# Mutations in a nanobody designed against chorismate mutase

The target is chorismate mutase from Negativicutes.

Target sequence: MRGIRGAITVEKDTKDEIFQAVKLMVMGMCRTNKIDPSDIGAAIFSATPDLKSAFPAAGARFLKGFDAVPLFDTLEPEIENSLPRCIRALLLVDTDKPQSEIRHIYLGGAISLRPDLQVEE

Starting nanobody, numbered sequentially along the chain: DVQLVESGGGLVQAGGSLRLSCAASGFTSSDDVMYWGRQAPGKGREWVSGIVGDGDVTAYASSVKGRFTISRDNAKNTLYLQMNNLKPEDTALYYCARVDPDRRAVVYWGQGTQVTVSS

The predicted pose of the binder on its target:
Amino acid sequence: MRGIRGAITVEKDTKDEIFQAVKLMVMGMCRTNKIDPSDIGAAIFSATPDLKSAFPAAGARFLKGFDAVPLFDTLEPEIENSLPRCIRALLLVDTDKPQSEIRHIYLGGAISLRPDLQVEE
Amino acid sequence: DVQLVESGGGLVQAGGSLRLSCAASGFTSSDDVMYWGRQAPGKGREWVSGIVGDGDVTAYASSVKGRFTISRDNAKNTLYLQMNNLKPEDTALYYCARVDPDRRAVVYWGQGTQVTVSS
């Protein structure tokens, strides 16, 4: 079992924007790591307190193959100067890849969480 | 080497249309997440629209949904953004981004193309 992390920001606290962001982030996590949804043991989401319009997990239900995937929502800790309007996910997956080869996904403003993952090229 | 070169920006009146292109090199196709982001002066980078694979998933920020269309041509290694019914609040530097499938989600950036929408 391996863990895949993802993060994405949204412009506004709306149901549609939360769902669109979750779809992009979760499918990016799966495709980048070549994970079939049937190999996902759990998908755990958090959202910052400024996102109140929808559960992030409900957005993942729109993805093909996610009907049987266990989804769970959590509250992101409220930390001074932390990134606002941020949705995070942790996928627990079955894969032959070692954890060191797993690709984590940071989109939009969430890229700032890992400045070491940015390359000017 | 990975390079991303945006083009198609310019000055346009409100209600007008533009089509942005992002020419990409050094990619392995289809498994990548690519997206358009934008940055207005003094603001952080925000995603606008993203696409996964050959179009398996497309997503849009609510401010552009219904007006913008993302697409990619993997044979040409090019990402597109069709922007219709442009508004002054769409004024920003638009850049494409790629998440590298071969390393720890390293993000590559283009230099960006300026879009200015006048009233």

All structures and binding outcomes here are predictions drawn from a modelled interface, not measurements.

Round 1. The mutation V33→I, in the binder's CDR1, is predicted to diminish binding. In the starting design, V33 rests against target L24 and G28, on a helix, and L107, on a strand. With isoleucine, the nanobody can no longer be placed reliably on the target, so there are no new contacts to compare. The site may lack room for an extra methylene group. The starting design remains the parent.

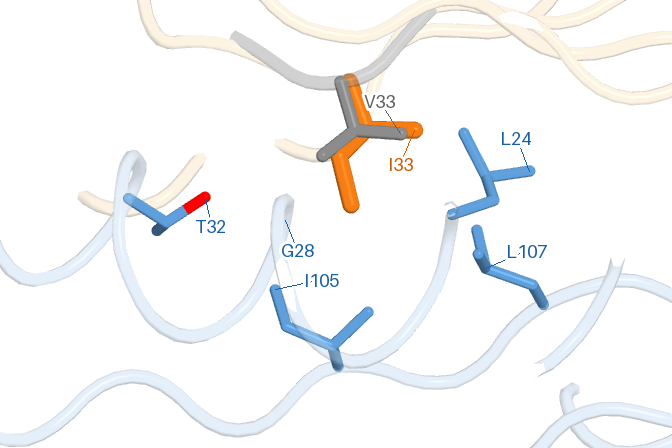
V33→I beside target L24, G28, T32 and L107, with the old side chain in gray, the new one in orange and target residues in blue. Here and below, any dashes link polar atoms that lie close in one sampled model; only those that persist from model to model count as bonds in the text.

Round 2. V57→Y, in CDR2, leaves computed binding about where it was. Tyrosine keeps the valine's contacts with target K23 and M27 and also reaches L63. Nearby, however, binder W47, V52 and A59 lose contact with target G108, G28 and Q20, respectively. The ring's longer reach may be offset by looser packing around it, and the mutation is not kept.

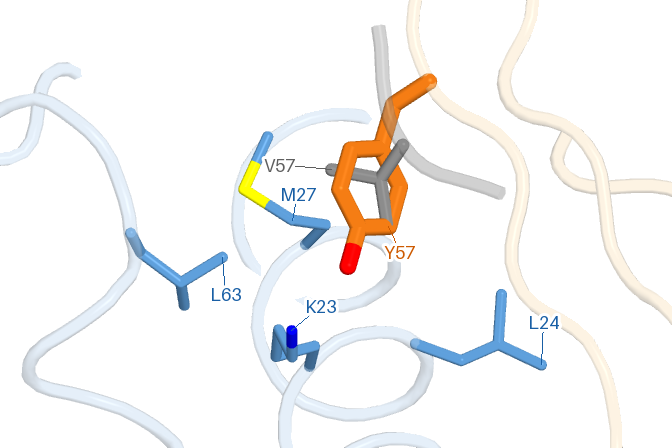
V57→Y with target K23, L24, M27 and L63.

Round 3. In CDR3, R104→Q is predicted to be neutral. Like arginine, glutamine donates a hydrogen bond to the backbone of target S100, and it also bonds to the backbone of target I102 and lies against H104. Binder A105 gains contact with target Y106, while the backbone of binder Y60 loses its hydrogen bond to target Q20. The rearrangement brings no evident net gain, so the parent retains arginine.

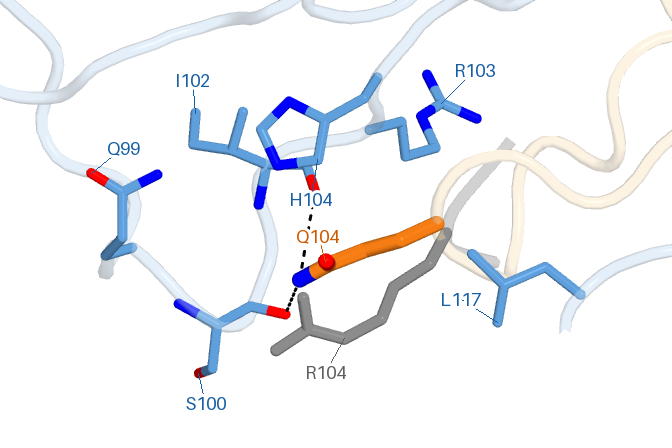
Binder R104→Q with target S100, I102, R103 and H104.

Round 4. The CDR3 mutation D102→W makes no appreciable difference to the modelled interaction. Aspartate only grazes target R103, and the much larger tryptophan does the same. A big hydrophobic side chain generally helps only where it can be buried, and this position appears to offer little surface for that. The parent is unchanged.

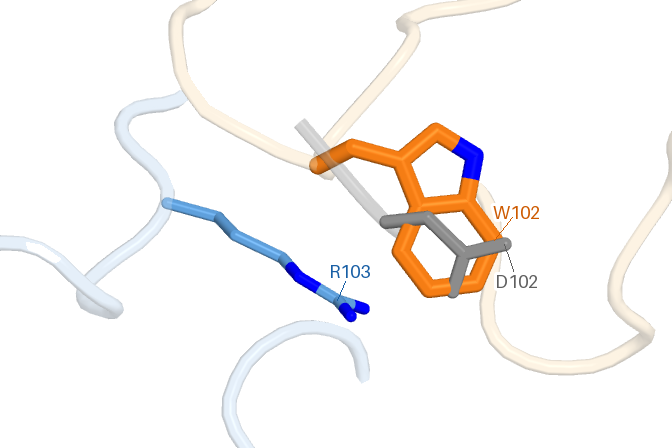
Binder D102→W beside target R103.

Round 5. With V106→R, also in CDR3, the modelled interaction gets stronger. Arginine lies against target L117 and V119 as valine did, presumably using the aliphatic part of its side chain, and forms no salt bridge. The gains appear elsewhere: binder Y35 hydrogen-bonds to the backbone of target G108, the backbone of binder T58 bonds to target K23, and binder A105 meets target R103. This suggests a subtly better seating of the nanobody. The variant becomes the parent.

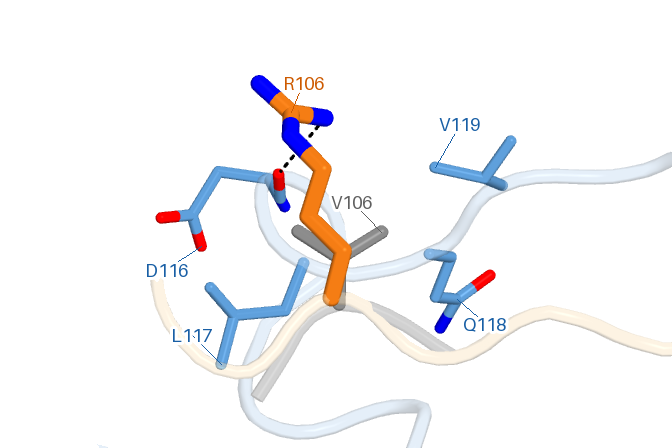
V106→R with target D116, L117, Q118 and V119.

Round 6. V33→G, in CDR1, is predicted to be severely deleterious. In the current parent, the valine touches target G28; without that side chain, no dependable arrangement of the complex emerges. Glycine may leave a gap and make the loop more flexible. Since isoleucine also fares poorly here, the position seems to need a side chain close to valine in size, and V33 stays.

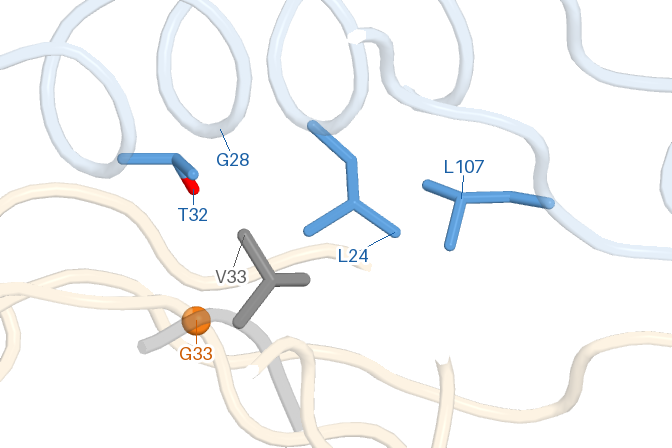
V33→G with target L24, G28, T32 and L107.

Round 7. On introducing V52→E in CDR2, computed binding goes down. Valine's packing against target M27 and R31 gives way to a salt bridge with R31, and binder D54 pairs with the same arginine. Meanwhile, binder Y35 loses its hydrogen bond to target G108, and binder E46 and W47 part from target E11 and I8. The added charge pairs apparently do not repay the lost contacts and the cost of desolvating a carboxylate. Valine is retained.

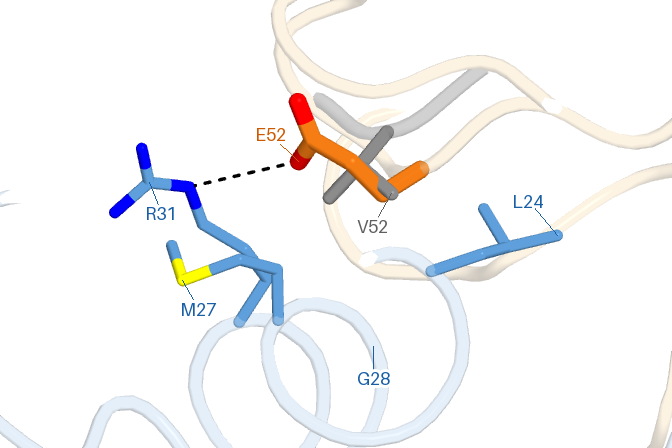
V52→E with target L24, M27, G28 and R31.

Round 8. Y35→A, in CDR1, is predicted to be harmful. Tyrosine both leans on target L107 and hydrogen-bonds to the backbone of G108, whereas alanine makes only a glancing contact with target A110. The nanobody shifts, bringing its V52 against target L24 but separating its V33, E46 and W47 from target G28, E11 and I8. The tyrosine probably helps set the binder's orientation, and it remains in the parent.

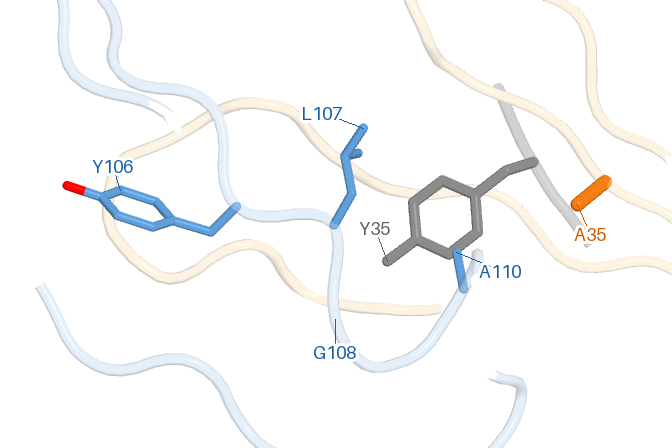
Y35→A with target Y106, L107, G108 and A110.

Round 9. The mutation G50→Y, in CDR2, makes the modelled interaction much weaker. Glycine sits just within reach of target L24, and the tyrosine variant yields no trustworthy docking geometry. A residue with little contact does not necessarily have free space beside it. Here the target helix may approach too closely to admit an aromatic ring. The mutation is dropped.

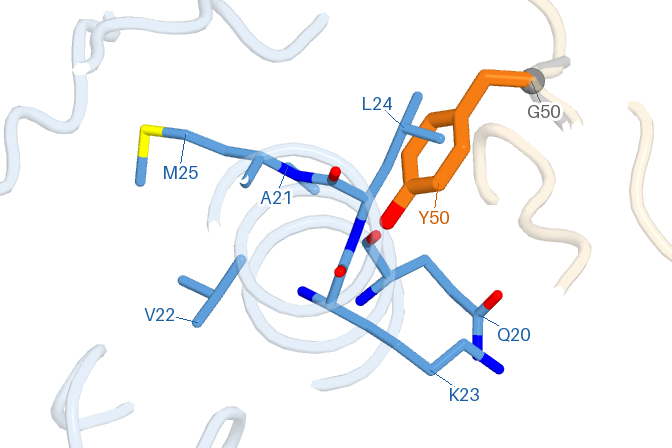
G50→Y, laid onto the parent's pose, with target Q20, A21, K23 and L24.

Round 10. Y108→F, in CDR3, is predicted to be harmless, though it brings no gain. Phenylalanine rests on target V119 just as tyrosine does. The ring therefore seems to supply the contact, with little contribution from the hydroxyl group. The parent keeps its tyrosine.

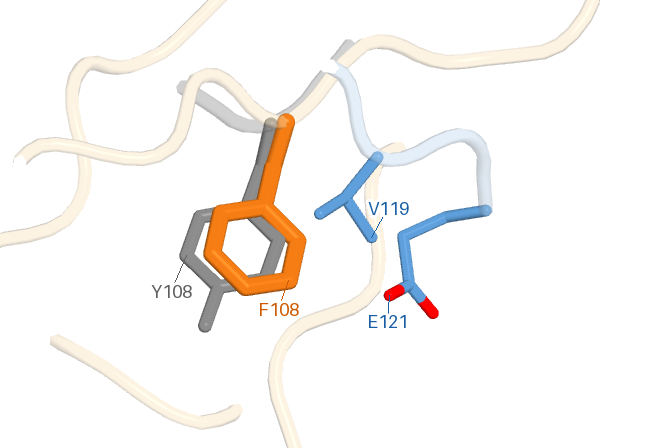
Binder Y108→F with target V119 and E121.

Round 11. With G50→M in CDR2, computed binding falls sharply. Where glycine lightly brushes target L24, methionine leaves the placement of the whole nanobody uncertain. Methionine is slimmer and more flexible than tyrosine, so their similar outcomes point to a general shortage of room, more than to a problem with rings. Glycine stays.

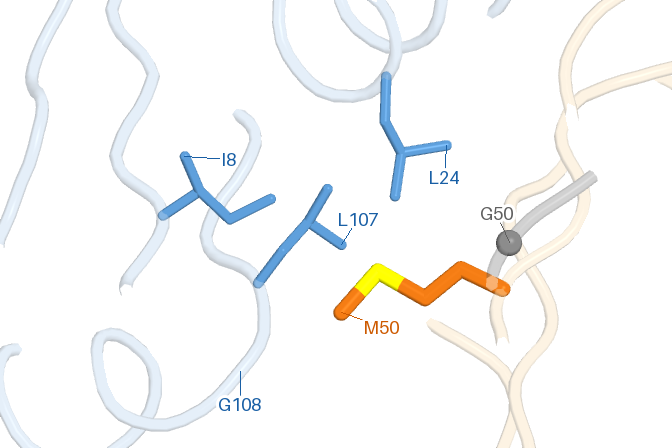
G50→M with target I8, L24, L107 and G108.

Round 12. A105→Y, in CDR3, is predicted to diminish binding. Tyrosine preserves alanine's contacts with target R103 and H104, extends to I102 and L117, and hydrogen-bonds to the I102 backbone. Binder P101 also gains packing against target R103. Farther away, the hydrogen bonds from binder Y35 to target G108 and from binder T58 to target K23 disappear, as does the contact of binder W47 with target I8. The bulky ring may improve its own surroundings while easing the rest of the interface out of place. Alanine is kept.

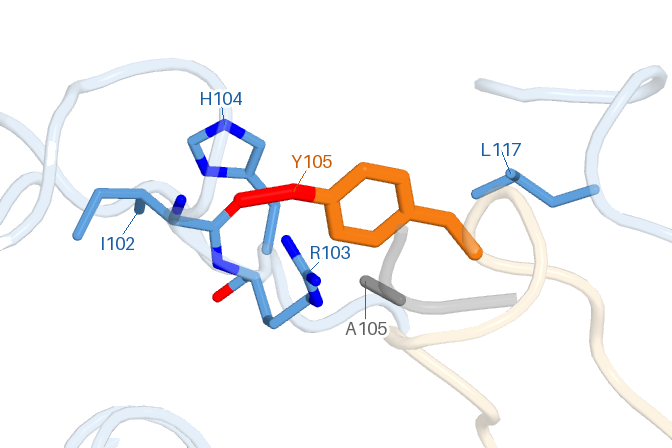
Binder A105→Y with target I102, R103, H104 and L117.

Round 13. V107→T, in CDR3, is predicted to boost binding greatly. Threonine maintains the backbone-to-backbone hydrogen bonds with target L117 and V119 but gives up valine's contact with I111. Binder W109 gains a hydrogen bond to target Q118, and binder V33 and R104 settle against target L24 and R103. The backbones of binder T58 and P101 lose their bonds to target K23 and R103. These exchanges do not readily explain so large an effect; possibly the site favors a polar group on a side chain of valine's shape. This variant becomes the parent.

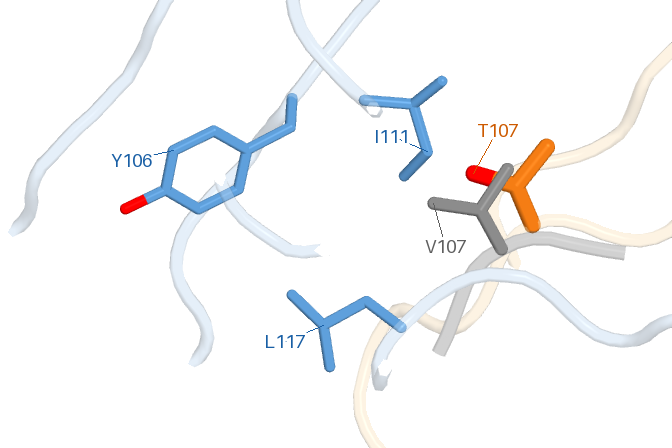
Binder V107→T with target Y106, I111 and L117.

Round 14. After R104→G in CDR3, computed binding is essentially unchanged. In this parent, the binder's arginine touches target R103, which also brings like charges close together. Glycine scarcely reaches target R103 or L117, so lost packing and relieved repulsion may cancel. Together with the earlier glutamine result, this suggests a tolerant position. The mutation is not carried forward.

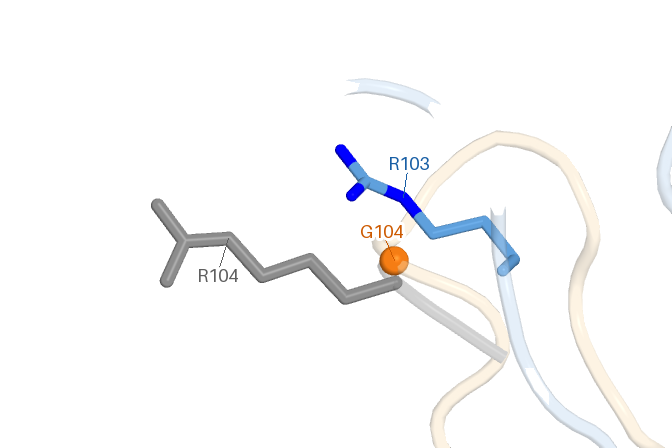
Binder R104→G beside target R103.

Round 15. The CDR3 mutation R106→T weakens the modelled interaction. Arginine lies along target L117 and V119, while threonine only skims these residues and Q118. Binder T58 regains its backbone hydrogen bond to target K23, but binder V33 leaves target L24 and the backbone of binder S62 loses its bond to target E17. A short polar side chain seems unable to cover this hydrophobic patch, which both valine and arginine contact. Arginine remains.

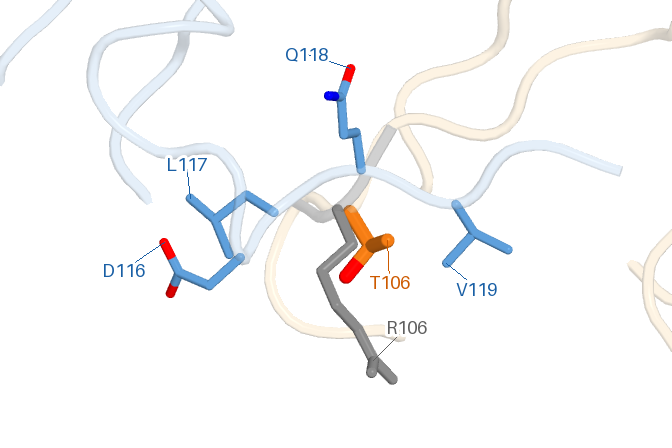
R106→T with target D116, L117, Q118 and V119.

Round 16. T107→S, in CDR3, is predicted to be strongly deleterious. Removing a methyl group costs the backbone hydrogen bonds to target L117 and V119, leaving only faint contact. Binder Y35 also loses its bond to target G108, and binder R104 and A105 come away from target R103. Valine and threonine are both β-branched and favor an extended backbone, which may be why they sustain the pairing and serine does not. Threonine is retained.

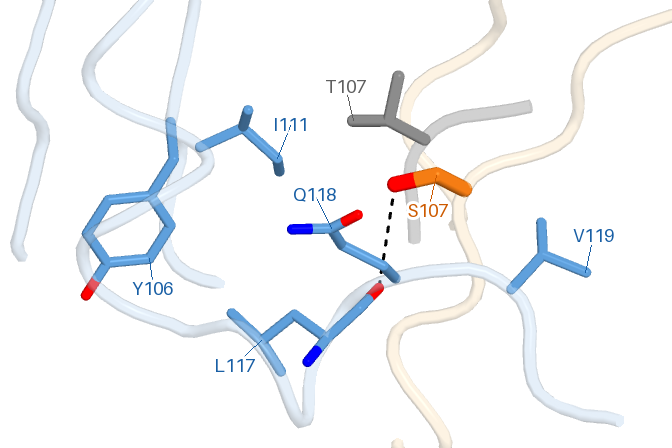
Binder T107→S with target I111, L117, Q118 and V119.

The best design overall is the one from round 13, carrying V106→R and V107→T. It is predicted to bind far more strongly than the starting nanobody, and its interface is modelled with confidence.

Final sequence: DVQLVESGGGLVQAGGSLRLSCAASGFTSSDDVMYWGRQAPGKGREWVSGIVGDGDVTAYASSVKGRFTISRDNAKNTLYLQMNNLKPEDTALYYCARVDPDRRARTYWGQGTQVTVSS

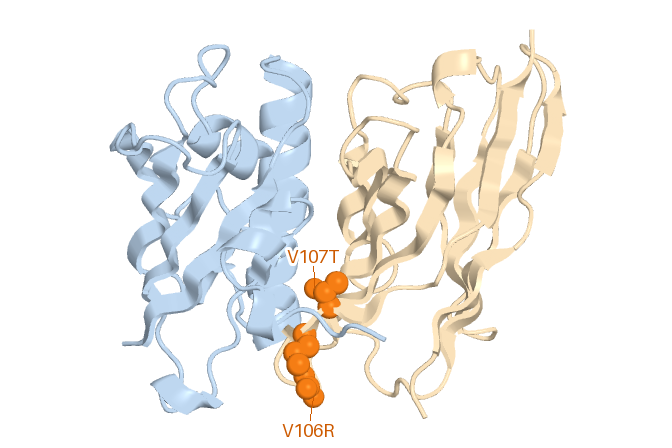
The final complex, with the target in pale blue, the binder in pale orange and the side chains introduced by V106→R and V107→T as orange spheres.

Against this target, the predictions favor a CDR3 that pairs its backbone with target L117 and V119. Binder position 107 does best with a β-branched residue, threonine well ahead of valine. At binder position 106, long arginine is preferred to valine or threonine, and at 108 either tyrosine or phenylalanine serves to cover target V119. Binder positions 102 and 104 accept the replacements tried without gaining from them, as does 57 in CDR2.

Across the target's helix and neighboring strand, the predictions favor a close steric fit: valine at binder position 33, tyrosine at 35 to engage target L107 and G108, glycine at 50 beside target L24, and nonpolar valine at 52 against target M27 and R31. In the final model, binder W47 adds hydrophobic packing, and binder D31, D56 and K65 form salt bridges, although no mutation tests their importance.

The changes to avoid are bulk at binder positions 50 and 105, a larger or smaller residue at 33, truncation at 35, a negative charge at 52, a short polar residue at 106 and loss of branching at 107. Extra contacts at a mutated residue are not enough on their own to raise computed binding, and they need to be weighed against what happens across the rest of the interface.